The target is arsenate reductase from Flavobacteriaceae.

Target sequence: MRKVYYLSSCDTCKRILNDLQLPTDFELQDIKKIPISETDLDFLKSKVGNYEVLCNKRSQLYKSRNLKAQNLTENEYKQLILEHYTFLARPVIVVDEQVFVGNATKTIQVVKQYLGNV

Starting nanobody binder, numbered sequentially along the chain: DVQLVESGGGLVHPGGSLRLSCAASGRTSSIDAMGWFRQAPGKDREFVAAIYLDLDLTYYADSVQGRFTISRDNDKNSVYLQMNSLKPEDTAVYYCAAAEPSPRVNRAESWDYWGRGTQVTVSS

Computed backbone of the complex, before any changes:
Amino acid sequence: MRKVYYLSSCDTCKRILNDLQLPTDFELQDIKKIPISETDLDFLKSKVGNYEVLCNKRSQLYKSRNLKAQNLTENEYKQLILEHYTFLARPVIVVDEQVFVGNATKTIQVVKQYLGNV
Amino acid sequence: DVQLVESGGGLVHPGGSLRLSCAASGRTSSIDAMGWFRQAPGKDREFVAAIYLDLDLTYYADSVQGRFTISRDNDKNSVYLQMNSLKPEDTAVYYCAAAEPSPRVNRAESWDYWGRGTQVTVSS
């Protein structure tokens, strides 16, 4: 499975995807237009270990609901991500069995090395 | 539904240039990508170029890389294919295509809407 979950209104996502120039066999999903499904989210969790890693804690909704002060359970993280697309960390890049989460420079460099940076 | 209308095809000598246009109308807000495929007589339809409209991310088949440029207008309802340094092997019917979200642009089956095509002939 070769797929990216991204947000088209996110300038960082645009910059990263233009920099990566992923092969044309990747499916690119704009999570605002097609929110992540429960099935897809459960697959990501199975690869990264927990839903918390997949949660965007910098979203306006996360801040406005004061979620940082709460001890959220895994199920609560899952439900947040399914509730609104802004709760998913982005981009999420799936290369077969490997899942890369977020926009950190180190993460993107690992993606480039994994794909052979062509 | 979305309707696609191509224009700009024609006859040109090798080394020449053509600019193809494709206008999309209808429910165009659901479209993530637009692109071009081509089909020469007796051959399968092949990918030429694509643009993800919101990302301005472009892709090209190896055979046209560096010679063809895909672009879009500001309204994201039209795309263009500037074809330079044309060769006889570029002779084909060129089809505009559009895809709803989550496409794989190199796969014809990912494209939901197709134009009727415009003939490009490169002949010495």

All structures and binding outcomes here come from computation, and none has been measured.

## Mutant 1: position 31

The I to E variant at position 31, in CDR1, is predicted to bind about as well as the starting design, our first running best. Both residues only graze target K33, which may be why the added negative charge earns nothing. The mutation is not kept.

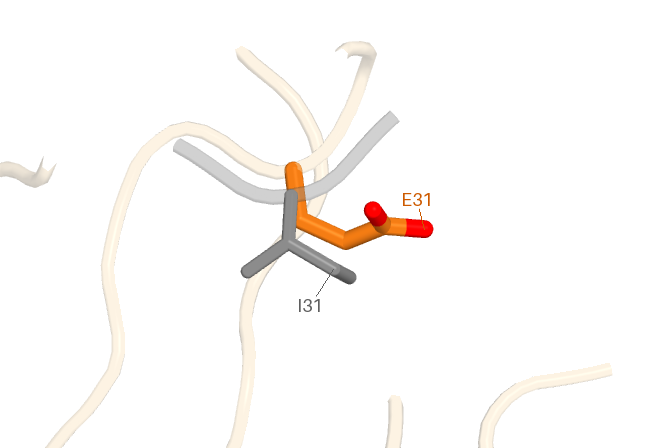
I to E at position 31, with the old side chain gray and the new one orange; target residues, blue in close-ups, are too distant to appear here. Here and below, any dashes link polar atoms that lie close in one sampled model; only those that persist from model to model count as bonds in the text.

## Mutant 2: positions 102 and 106

Relative to the running best, S to T at position 102 with N to Y at position 106 is predicted to bind far worse. In CDR3, S102 hydrogen-bonds to target E27 and N106 to target T24. The mutant has no reliable docked structure. Added bulk may disturb these small polar contacts, but either mutation could be responsible.

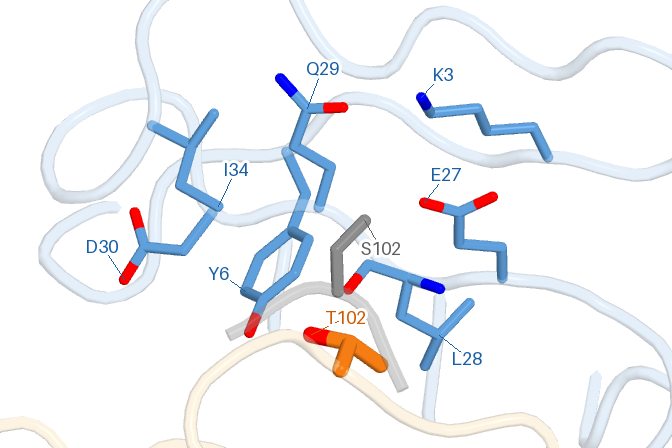
S to T at position 102, overlaid on the earlier pose near target E27, L28 and Q29.

## Mutant 3: positions 52 and 103

For Y to F at position 52 with P to V at position 103, predicted affinity improves. In CDR2, F52 rests against target L28 as tyrosine did. In CDR3, proline hardly reached the target strand, whereas V103 forms a backbone hydrogen bond with L28, plausibly using the amide hydrogen that proline lacks. Binder S102 also gains a bond to that backbone. Both mutations are carried forward.

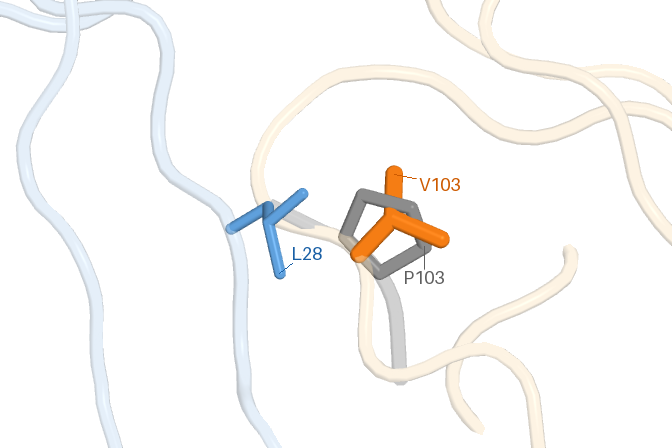
P to V at position 103, beside target L28.

## Mutant 4: position 101

The P to W variant at position 101 is a much weaker predicted binder than the running best. This CDR3 proline lies against target K33 and I34. With tryptophan, no convincing complex emerges, suggesting that the large ring has too little room.

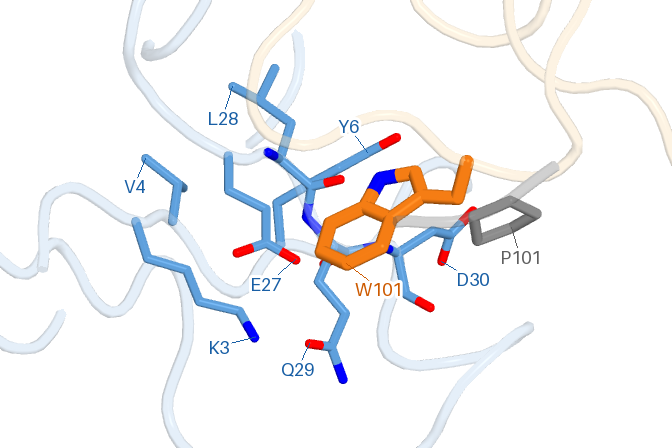
P to W at position 101, overlaid on the earlier pose near target Y6 and E27 through D30.

## Mutant 5: position 102

Relative to the running best, S to Q at position 102 is expected to bind worse. Glutamine still hydrogen-bonds to target E27 and, through its own backbone, to L28, but loses serine's packing against Q29. A short side chain seems to fit this strand better.

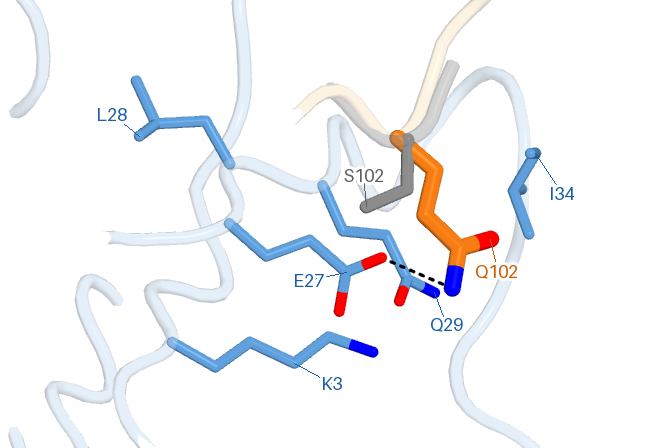
S to Q at position 102, with target E27, L28 and Q29.

## Mutant 6: position 32

With D to Q at position 32, modelled affinity falls. This CDR1 aspartate forms a salt bridge with target K33, although it also sits near the like-charged target D30. Glutamine keeps a hydrogen bond to target Y6 and adds bonds to the backbone of L28 and D30. These apparently cannot make up for losing the salt bridge and some of binder S102's contacts.

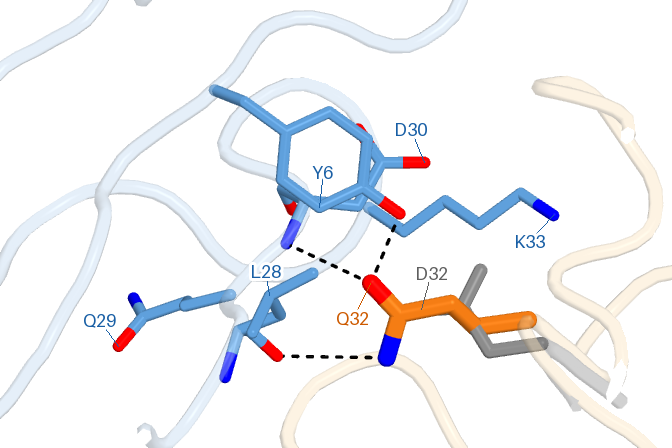
D to Q at position 32, with target Y6, L28, D30 and K33.

## Mutant 7: positions 52, 57 and 58

The variant with F to M at position 52, L to S at position 57 and T to N at position 58 is a far weaker predicted binder. Beforehand, F52 covers target L28, L57 lies against the helix at L17 and N18, and T58 just brushes Q21. The mutant cannot be placed reliably. Lost hydrophobic packing in CDR2 is a plausible cause, though no single mutation can be blamed.

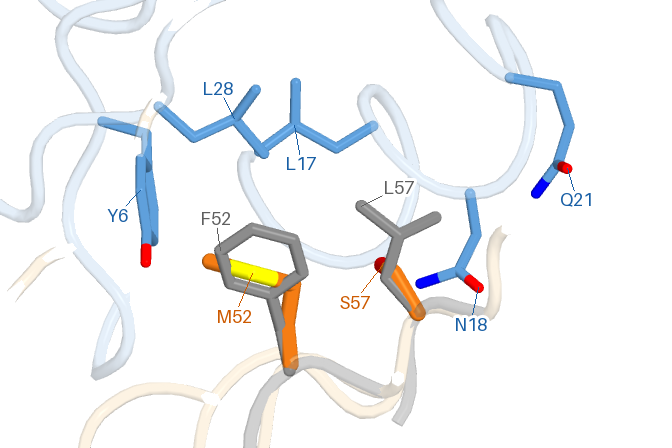
L to S at position 57 and F to M at position 52, overlaid on the earlier pose near target L17, N18 and L28.

## Mutant 8: positions 54, 59 and 101

Relative to the running best, D to E at position 54, Y to G at position 59 and P to G at position 101 together are predicted to bind better. In CDR2, E54 touches target S8, giving up both a salt bridge with K33 and an unfavorable closeness to D30. G59 loses most of tyrosine's contact with target T24. G101 trades proline's packing for a backbone hydrogen bond with target D30, and binder S30 gains a bond to K33. Individual contributions are unclear, and all three mutations are carried forward.

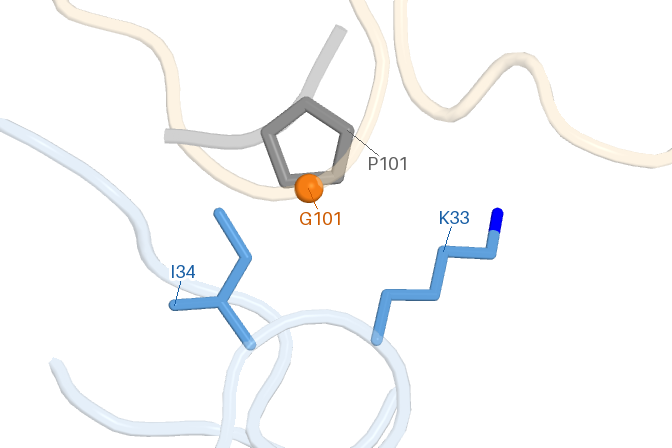
P to G at position 101, with target K33 and I34.

## Mutant 9: positions 29 and 54

For S to V at position 29 with E to L at position 54, computed affinity drops sharply. Binder residue 29 still skims target K33, and residue 54 still touches target S8. Binder D32 stops packing against target D30, but the contacts do not explain so large a drop.

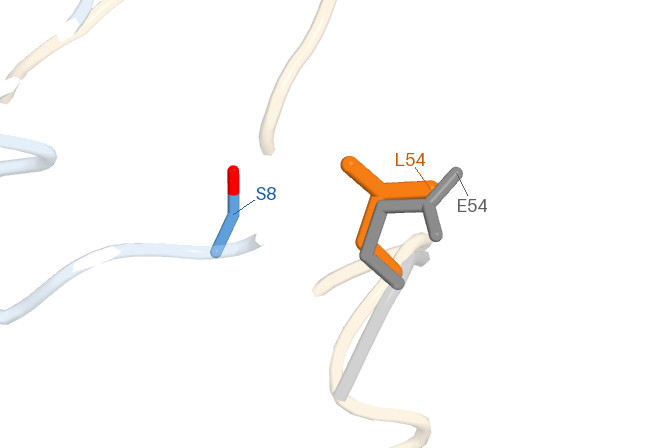
E to L at position 54, beside target S8.

## Mutant 10: position 55

The L to R variant at position 55 is expected to be a much weaker binder than the running best. This CDR2 leucine nestles against target Y6 and K14, while its backbone bonds to N18. Arginine yields no dependable pose, perhaps because it replaces a compact hydrophobic group with a positive charge beside a lysine.

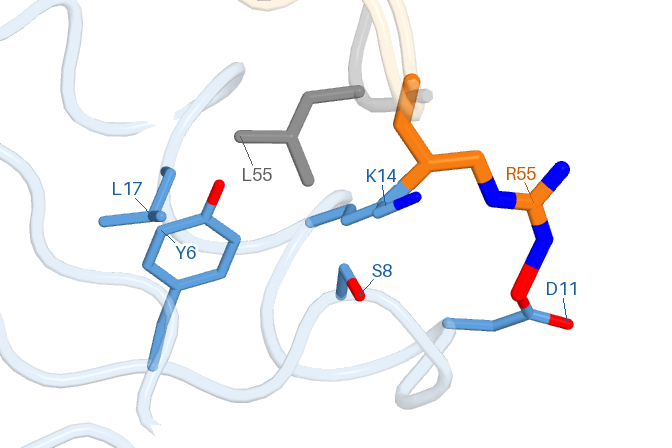
L to R at position 55, overlaid on the earlier pose near target Y6, K14 and L17.

## Mutant 11: position 52

Relative to the running best, F back to Y at position 52 is predicted to bind far worse. The ring still meets target L28, but binder D56 loses a salt bridge to target K14 and binder S30 loses its bond to K33. The extra hydroxyl may fit poorly here and shift neighboring contacts. This suggests that phenylalanine contributed to mutant 3's gain.

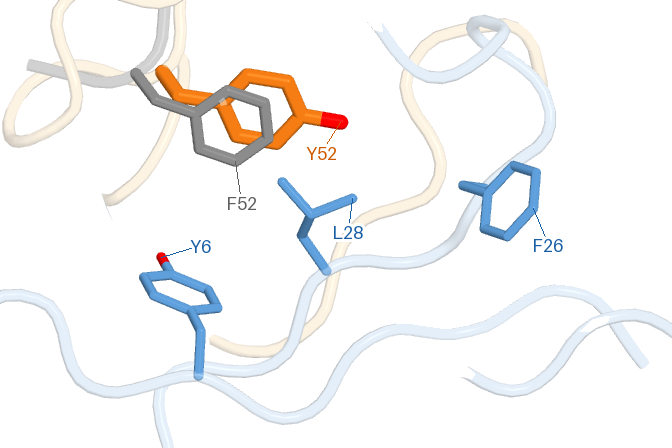
F to Y at position 52, with target Y6, F26 and L28.

## Mutant 12: positions 56, 104 and 105

With D to R at position 56, R to D at position 104 and V to L at position 105, predicted affinity is greatly diminished. In the running best, D56 pairs with target K14, R104 pairs with target E27, and V105 touches target T24. No credible complex is found for the mutant. Both charge reversals could turn attraction into repulsion, although the three effects cannot be separated.

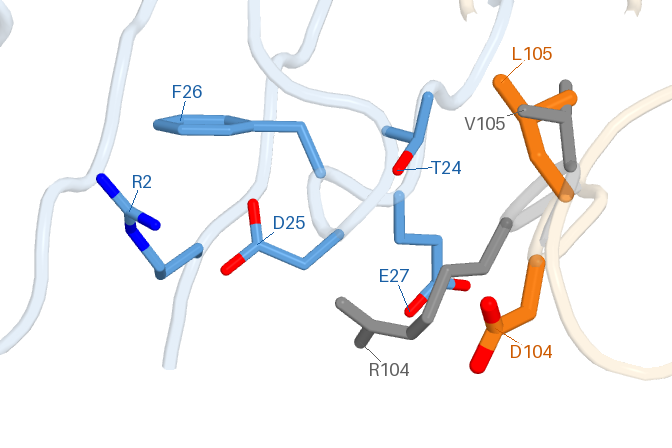
R to D at position 104 and V to L at position 105, near target T24 through E27.

## Mutant 13: position 106

The N to P variant at position 106 is a far weaker binder in the model. Asparagine sits against target T24, while the proline mutant has no trustworthy pose. Proline's rigid backbone may distort this part of CDR3.

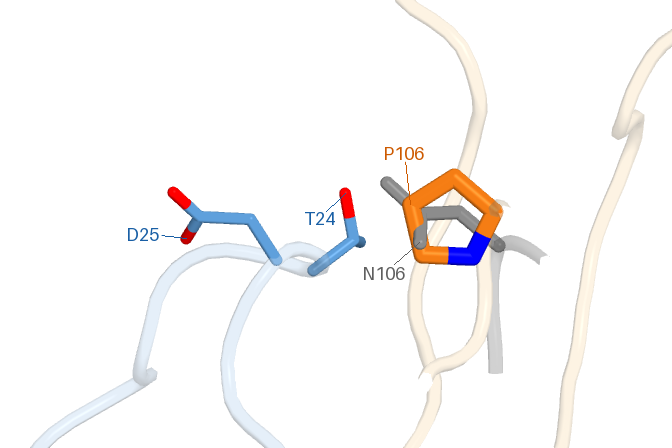
N to P at position 106, near target T24 and D25.

## Mutant 14: position 106

Relative to the running best, N to Y at position 106 is also expected to bind far worse. Again, the contact with target T24 gives way to an uncertain pose. This mutation alone could therefore account for mutant 2, leaving threonine at 102 unjudged. The site seems to need a modest, flexible residue.

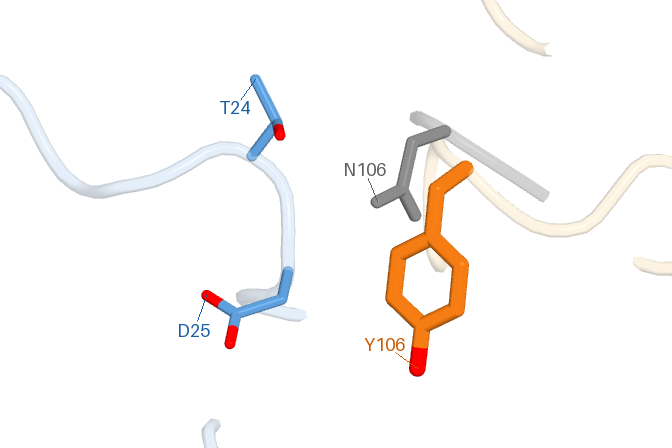
N to Y at position 106, near target T24 and D25.

## Mutant 15: position 59

For G back to Y at position 59, modelled affinity rises. Glycine scarcely reaches target T24, whereas tyrosine packs against it and hydrogen-bonds to the backbone of L22. Mutant 8 thus probably improved despite losing this ring. The mutant becomes the running best.

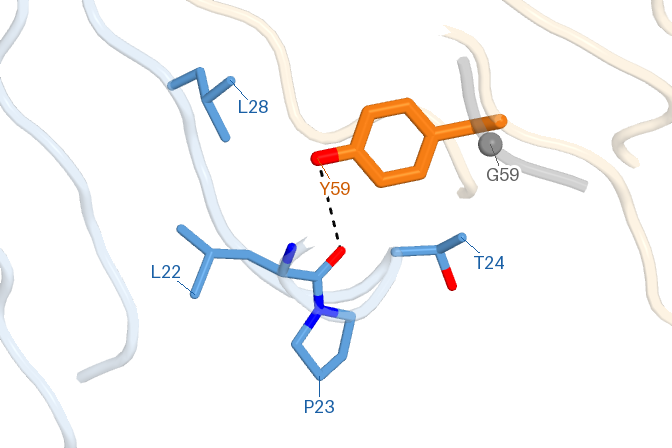
G to Y at position 59, with target L22, P23, T24 and L28.

## Mutant 16: position 59

The Y to W variant at position 59 is about equal to the running best in predicted binding. Tryptophan loses the hydrogen bond to target L22 but spreads across L22, T24 and L28, so broader packing may compensate. Tyrosine stays.

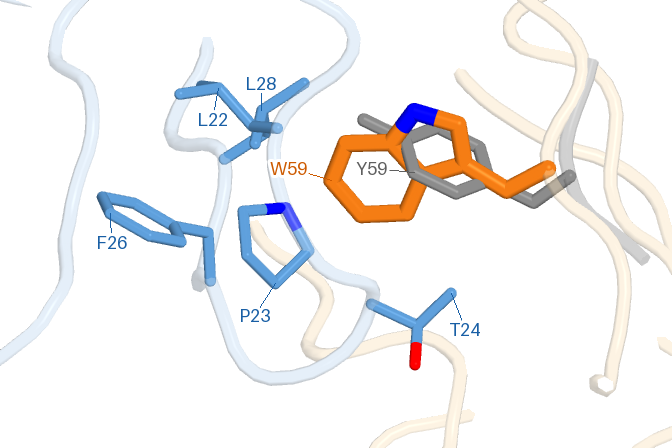
Y to W at position 59, with target L22, T24 and L28.

## Mutant 17: position 31

Relative to the running best, I to L at position 31 is expected to bind about the same. Isoleucine only grazes target K33, and leucine adds a hydrogen bond involving the backbone there, with no evident benefit. Isoleucine stays.

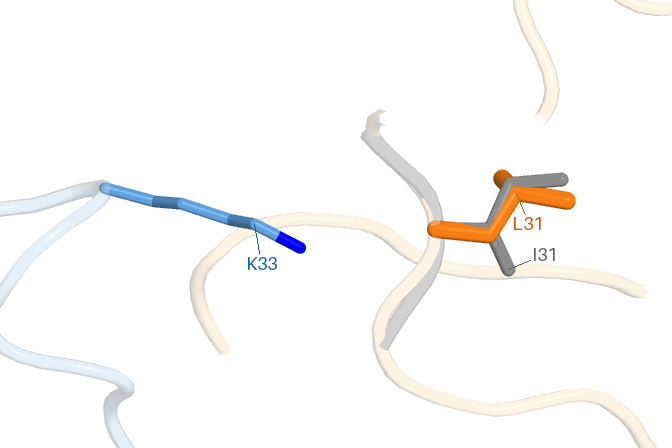
I to L at position 31, beside target K33.

## What this target wants

The overall best is mutant 15, predicted to bind far better than the starting design. It carries Y to F at position 52, D to E at 54, P to G at 101 and P to V at 103.

Final sequence: DVQLVESGGGLVHPGGSLRLSCAASGRTSSIDAMGWFRQAPGKDREFVAAIFLELDLTYYADSVQGRFTISRDNDKNSVYLQMNSLKPEDTAVYYCAAAEGSVRVNRAESWDYWGRGTQVTVSS

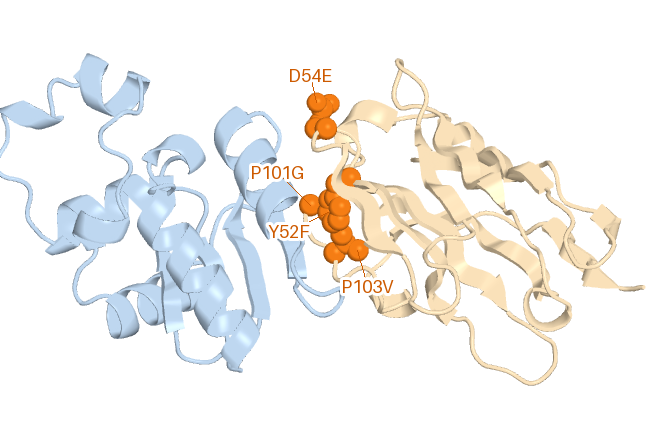
The final complex, with the target pale blue, the binder pale orange and side chains that differ from the start as orange spheres.

The predictions favor a CDR3 whose backbone pairs with the target strand, through G101 to target D30 and V103 to target L28, with a small serine at 102. In CDR2, they favor phenylalanine at 52 against target L28, leucines at 55 and 57 against the helix, and tyrosine or tryptophan at 59 over the T24 loop.

Complementary charges also appear useful: binder D32 with target K33, binder D56 with target K14, and binder R104 with target E27. The support for positions 54, 56, 57, 103 and 104, and for glycine at 101, comes only from combined mutations. Position 31 tolerates both substitutions tried.

The predictions argue against reversing those charges, and against glutamine at 32 or 102, tyrosine at 52, arginine at 55, glycine at 59, tryptophan at 101, and proline or tyrosine at 106.